Designing an antibody against a halobacterial IS5 transposase

A tryptophan on a helix near the start of the target chain is the landmark of this site. Arginines surround it, and beside it runs a second stretch of helix that ends in an acidic loop. The target is an IS5-family transposase from Halobacteria, possibly just one domain of it, and the binder is an antibody Fv.

Target sequence: MASLRRLAWMCRNLAKQHVDDPDVPAAPDGADGYAQWTQIALILFRVELEKSLRETEDYLNEMPGVLAVFDLDEAPHYSSFCRWENEYRMRELRRLLRA

Starting antibody: VH: QVKLVQSGAEVKKPGASVKVSCKASGYNFLSSLLAWVRQAPGQGLEWIGEINPRRGKTNYAQKFQGRATMTADTSTSTVYMELSSLRSEDTAVYYCARVRKGELSLDVWGQGTTVTVSS VL: DIQMTQSPSSLSASVGDRVTITCQASQDISKQLNWYQQKPGKAPKLLIYYADTLESGVPSRFSGSGSGTDYTFTISSLQPEDIATYYCQQVFDDYDTFGGGTKVEIK

This is the structural model for those sequences.
Amino acid sequence: MASLRRLAWMCRNLAKQHVDDPDVPAAPDGADGYAQWTQIALILFRVELEKSLRETEDYLNEMPGVLAVFDLDEAPHYSSFCRWENEYRMRELRRLLRA
Amino acid sequence: QVKLVQSGAEVKKPGASVKVSCKASGYNFLSSLLAWVRQAPGQGLEWIGEINPRRGKTNYAQKFQGRATMTADTSTSTVYMELSSLRSEDTAVYYCARVRKGELSLDVWGQGTTVTVSS
Amino acid sequence: DIQMTQSPSSLSASVGDRVTITCQASQDISKQLNWYQQKPGKAPKLLIYYADTLESGVPSRFSGSGSGTDYTFTISSLQPEDIATYYCQQVFDDYDTFGGGTKVEIK
């Protein structure tokens, strides 16, 4: 059985390697916005889990250590995932998971 | 200052249960996980599990699933860990510790609670 | 579960000596490893996180390094107050595990 925390770390590490500013806090304005590495890490996490946007929000809130890996207190609302996945080149992001 | 204060020593018989408390102060109780770690006499550290006090969600080491129960009371900023069906090998010092987000390091520790299980 | 094999289980060294402790994980933990110091009768104290980052207020004679499965903790110049047991901890898996500990004594 694959570990959710291992997956979370993998997604975080891949996202931080992909961005120019990996050391920006996950939510630099508190809960008002998310760093690019955080958005990418969460997208990768959802894609690998193969869960819906709503299911991923619920899943993140159910597992105490997983949110902590992303440096978050609460999962983003699922509509945030929707906006992010429309903004990013998803083929490029999916390739990070295969490396 | 950030502080975790635990309940006092307990003496129990095999088969009983024990409930240890950990009262947090000096930080936002809902913004960090709390972990429980135990140490048998002369032995190393053993992770029991963790609780997210915001939603009361828990994650237990497989060894303790079915025996350990962690709960949080946000009104008193207190986490409880209950261990049931006690055996002599459960004799240990039980620590609570704050889990720092991002690093998952145990950056603040309680003073420890000695639980002795003897007949 | 990820097993952490910590070596040595104990050591004895003189003041001023360089002390090296190792932890080997049963699989790659991607630097998700912390180091703790525990003095007799006290709770553990965080020294190092993310394998190599020194916790605030910890003396610079303490350091950590490593990647993959192999991690090292070093005291560059052992001091009398460093008598303690040292533990590594992996936080990569859903369940944390600690190394068995290394008791450091002064000759």

Every structure and binding verdict here comes from computation, with no experiment behind it. Residues are numbered sequentially along each chain, without a standard antibody scheme. Antibody residues are labelled heavy or light.

In the starting model, light CDR-L3 lies along target S3, R5, R6 and the tryptophan, W9. Heavy CDR-H2 covers target P64 and reaches the acidic E62, D73 and E74, while heavy CDR-H3 sits between target W9 and A68. A script picks the mutations, and each mutant is compared with the running best, which at first is the starting antibody.

Mutant 1. With light V91A and light D93E, computed binding goes down. In CDR-L3, light A91 keeps the backbone hydrogen bond to target W9. Light E93 still pairs with target R6 and bonds to R5 through its backbone, but it loses the aspartate's hydrogen bond to S3. Light D94 also gives up a backbone bond to target R5, and heavy K101 stops resting against target D73. The longer acid may fit less neatly, or the smaller alanine may support the loop less well. Neither is kept.

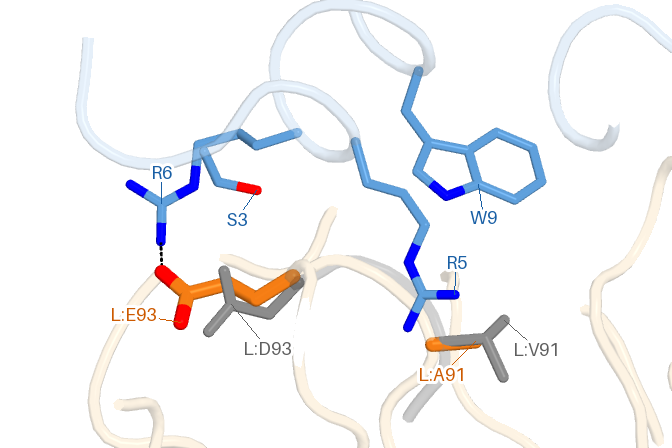
Light D93E and V91A beside target S3, R5, R6 and W9, with old side chains in gray, new ones in orange and target residues in blue. Each close-up shows one of several predicted models, with close polar atoms joined by dashes; the text goes by what most predictions agree on, which may be fewer bonds.

Mutant 2. Heavy S31D and heavy L104G make the modelled interface deteriorate sharply, to the point that the antibody cannot be placed reliably. Heavy L104, in CDR-H3, had been nestled among target R5, W9, A68 and V69, and glycine has no side chain to fill that space. Heavy S31, in CDR-H1, only grazed target D73, where an aspartate would bring like charges together. Either could be responsible, and both are dropped.

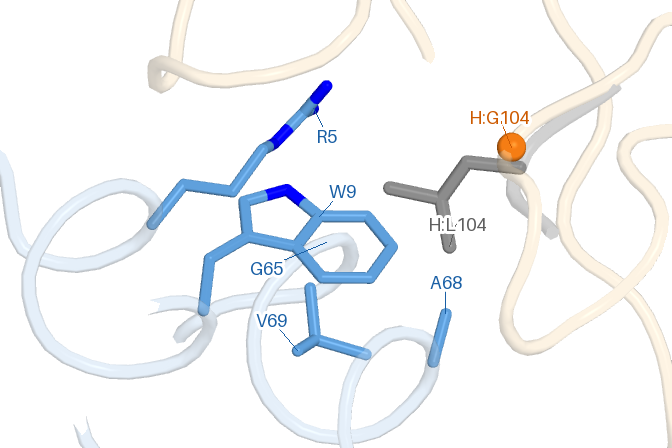
Heavy L104G overlaid on the earlier design's pose, with target R5, W9, G65, A68 and V69.

Mutant 3. The CDR-L1 pair light S30I and light Q32L outperforms the starting antibody in silico. Light S30 had no lasting contact, whereas isoleucine brushes target W9 and N13. Light L32 lies against target W9 as the glutamine did, but without a polar amide. A more hydrophobic setting for the indole ring is a plausible explanation, though the two mutations cannot be credited separately. This becomes the running best.

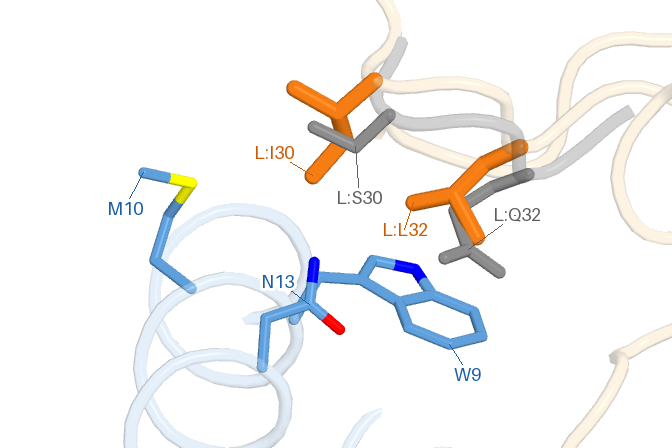
Light Q32L and S30I near target W9, M10 and N13.

Mutant 4. Together, heavy K101R, heavy G102D and light D93N are predicted to be very harmful, and no dependable binding arrangement emerges. In the running best, heavy K101 lies against target A68, D71 and L72, while the backbone of heavy G102 hydrogen-bonds to target R12 and the backbone of A68. Such a close approach may leave no room for an aspartate. Asparagine at light 93 also removes the charge that paired with target R6. The cause remains unresolved, and the set is discarded.

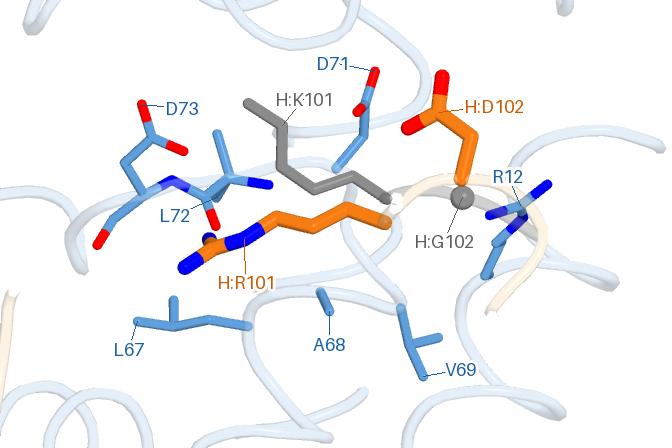
Heavy G102D and K101R superimposed on the earlier design's pose, near target R12, A68, D71, L72 and D73.

Mutant 5. Heavy N52M, heavy P53V and heavy R100V go in together, and computed binding goes up. Only heavy 52, in CDR-H2, touches the target consistently. It meets target P64 before and after, and methionine's flexible, nonpolar chain may suit the proline ring better than an amide does. Any effect of the two valines is presumably indirect. Elsewhere, heavy S31 gains a hydrogen bond to target D73, while heavy L33 leaves target P64 and heavy G102 loses its bond to target R12. All three mutations join the running best.

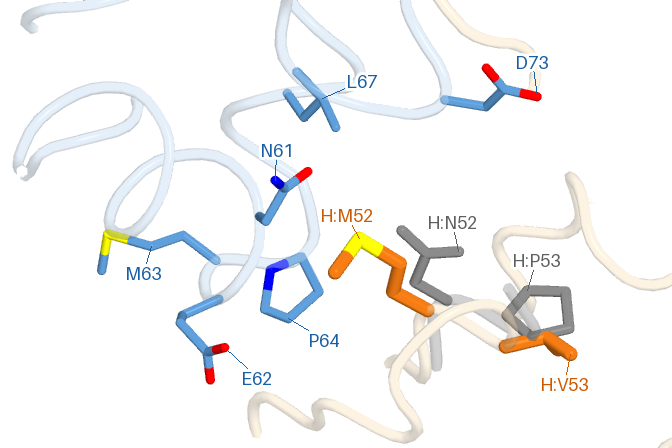
Heavy N52M and P53V with target N61, E62, P64, L67 and D73.

Mutant 6. Light E55Q is predicted to be harmless, with no real gain either. This CDR-L2 position makes no sustained contact with the target as either an acid or an amide, which probably explains why its charge matters so little. Heavy R54 loses a hydrogen bond to the backbone of target D73 at no evident cost. The running best keeps its glutamate.

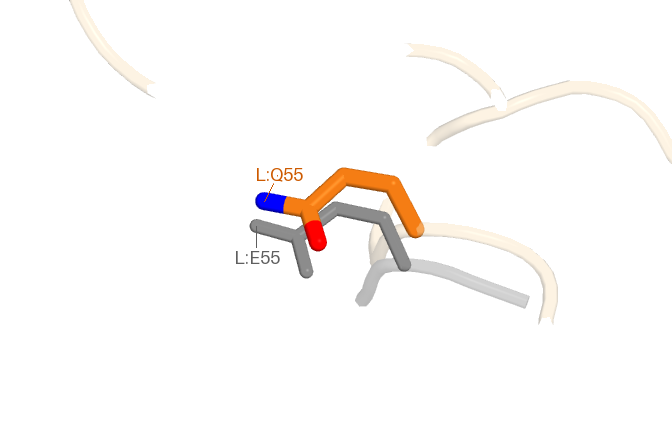
Light E55Q, with no target residue close enough to draw.

Mutant 7. After heavy L104I, computed binding stays about level. Isoleucine retains the leucine's contacts with target W9 and A68 but not with R5. Heavy E50 loses its salt bridge to target R5, and heavy R54 its bond to the target D73 backbone. In return, heavy M52 and R54 settle against target D73, and heavy R55 hydrogen-bonds to target N61. The position seems to accept a differently branched hydrophobe of the same size. Leucine stays.

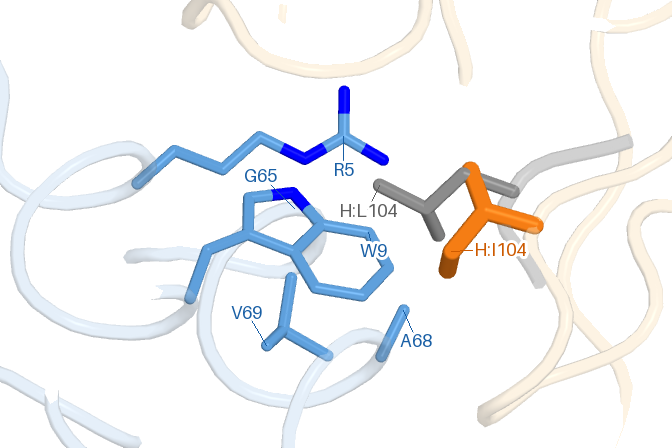
Heavy L104I among target R5, W9, G65, A68 and V69.

Mutant 8. The single mutation light D96S underperforms in silico. The aspartate, in CDR-L3, forms a salt bridge with target R5, while the short, neutral serine makes no lasting contact. The backbone hydrogen bond from light D93 to target R5 disappears too. With only one residue changed, this is good evidence that the model favors an acid here, probably to balance the arginine's charge. Light D96 is retained.

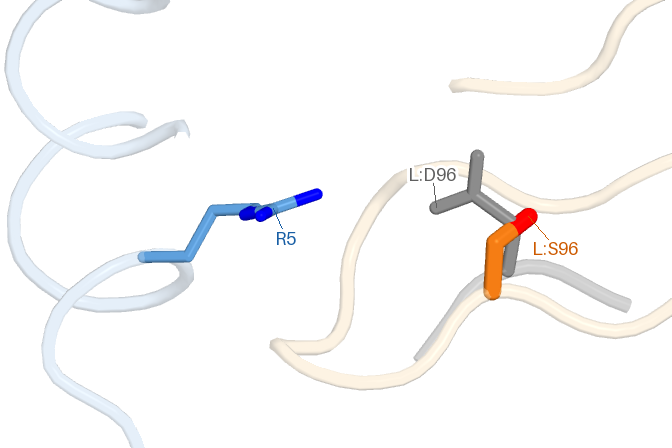
Light D96S next to target R5.

Mutant 9. Combining heavy T58L, heavy L104T and light F92L sends computed binding far down and leaves the antibody's position uncertain. Heavy T58 had only a glancing contact with target P64. The other two positions both border target W9, with heavy L104 also touching target R5 and A68, and light F92 touching target R6. A smaller, polar threonine and the loss of an aromatic ring could strip cover from the tryptophan at both places. None of the three is adopted.

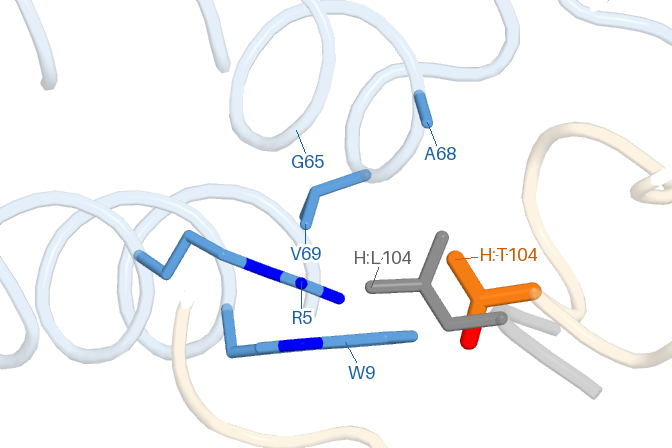
Heavy L104T with target R5, W9, G65, A68 and V69.

Mutant 10. Light F92W leaves the modelled interface about as good as before. The larger ring keeps the phenylalanine's contacts with target R6 and W9 and extends to M10. Heavy L33 returns to target P64, while light D93 loses its hydrogen bond to target S3. There appears to be room for a bigger aromatic, but the extra contact brings no net benefit, so the running best is unchanged.

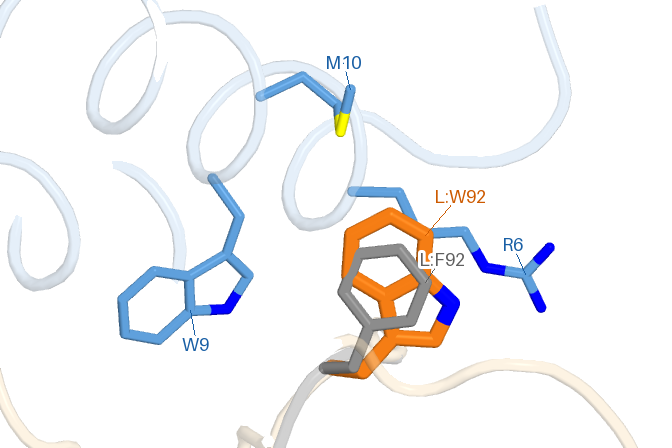
Light F92W alongside target R6, W9 and M10.

Mutant 11. Heavy R55F with light D94Y underperforms badly in silico, yielding no trustworthy model of the complex. Heavy R55 had rested against target N61, near the acidic loop. Light D94 had fitted closely against target S3, hydrogen-bonding to it and to the backbone of R5. Both mutations put a bulky, uncharged ring into polar surroundings, and tyrosine is unlikely to reproduce the aspartate's short-range bonds. Which matters more is unknown, and both are set aside.

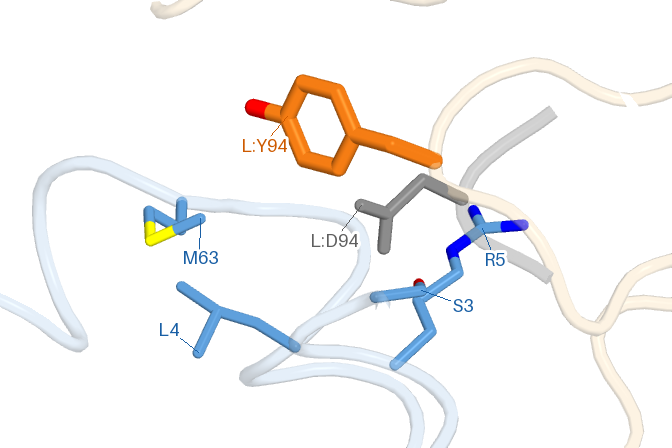
Light D94Y near target S3, L4, R5 and M63.

Mutant 12. When heavy L104P is paired with light F92L, the modelled interface deteriorates severely and no convincing docking remains. Proline probably cannot reach across target R5, W9 and A68 as leucine does, and it may distort CDR-H3. Leucine at light 92 again removes the flat ring against target R6 and W9. Because light F92L also appears in mutant 9, it could account for both results, as could the changes at heavy 104. The running best stands.

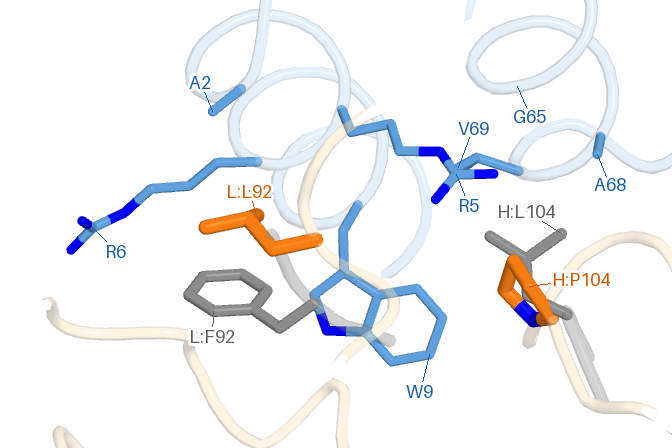
Heavy L104P and light F92L with target R5, R6, W9, A68 and V69.

Mutant 13. The trio of heavy M52W, heavy E103L and light V91Y is predicted to be strongly harmful, with the binding orientation left in doubt. Heavy M52 had lain against target P64, light V91 had bonded to target W9 through its backbone, and heavy E103 had only skimmed that tryptophan. Large rings at heavy 52 and light 91 may crowd places where the chains already sit close, although no contacts are available to confirm this. Nothing is carried forward.

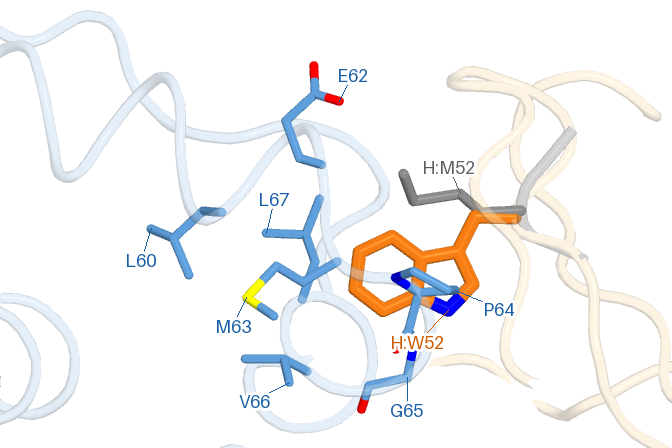
Heavy M52W laid over the earlier design's pose, with target E62, M63, P64, G65 and L67.

Mutant 14. With heavy R54K, computed binding hardly moves. The CDR-H2 arginine forms a salt bridge with target D73, hydrogen-bonds to its backbone and leans on E74. Lysine forms a salt bridge with target E74 instead, and heavy S31 loses its bond to target D73. The acidic loop seems to accommodate either positive side chain. Arginine remains in the running best.

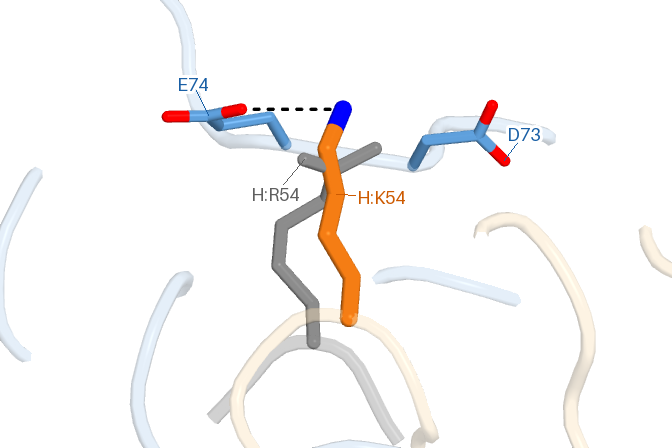
Heavy R54K facing target D73 and E74.

Mutant 15. Heavy K57A improves the modelled interface. Alanine gives up the lysine's salt bridge with target E62, yet still touches both E62 and P64. Nearby, heavy M52 gains contact with target L67 and D73, and heavy R54 lies against target D73 while losing its bond to that residue's backbone. Removing the long side chain may let CDR-H2 settle more snugly, and an exposed salt bridge is often worth little in competition with water. The mutation is kept.

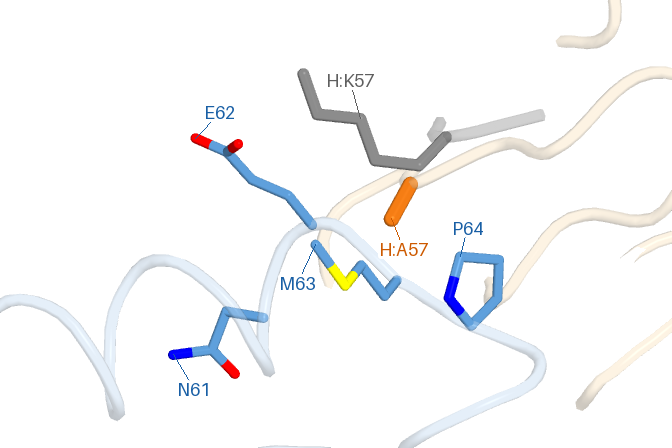
Heavy K57A beside target N61, E62, M63 and P64.

Mutant 15 is the best design overall, carrying light S30I and Q32L plus heavy N52M, P53V, K57A and R100V. It far outperforms the starting antibody in silico, and its interface is predicted with confidence.

Final antibody: VH: QVKLVQSGAEVKKPGASVKVSCKASGYNFLSSLLAWVRQAPGQGLEWIGEIMVRRGATNYAQKFQGRATMTADTSTSTVYMELSSLRSEDTAVYYCARVVKGELSLDVWGQGTTVTVSS VL: DIQMTQSPSSLSASVGDRVTITCQASQDIIKLLNWYQQKPGKAPKLLIYYADTLESGVPSRFSGSGSGTDYTFTISSLQPEDIATYYCQQVFDDYDTFGGGTKVEIK

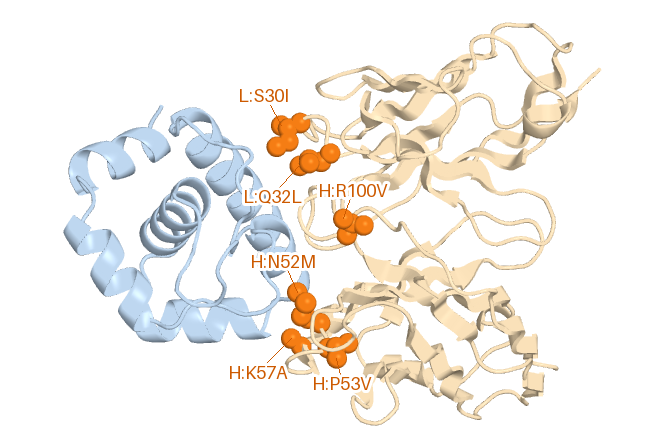
The whole final complex, with the target in pale blue, the antibody in pale orange and side chains that differ from the start as orange spheres.

So what does this target want? The predictions favor hydrophobic cover around target W9: leucine or isoleucine at heavy 104, phenylalanine or tryptophan at light 92, and the pairing of light I30 with L32. Around target S3, R5 and R6, they favor short acids in CDR-L3. The case is clearest for light D96, with light D93 and D94 supplying further polar contacts.

Across the site, the models favor modest nonpolar side chains against target P64, namely heavy A57 and heavy M52, the latter arriving with heavy V53 and V100. Either arginine or lysine at heavy 54 suits the acidic loop, while a salt bridge from heavy 57 to target E62 is dispensable. Heavy G102 brings the backbone close to target A68 and looks worth preserving.

The clearest thing to avoid is removing the acid at light 96. The predictions also disfavor designs that shrink heavy 104, take the ring from light 92, add a side chain at heavy 102, or put large aromatics at heavy 52 or 55 or light 91 or 94. Those changes only ever appear alongside others, so each is a suspect rather than an established cause.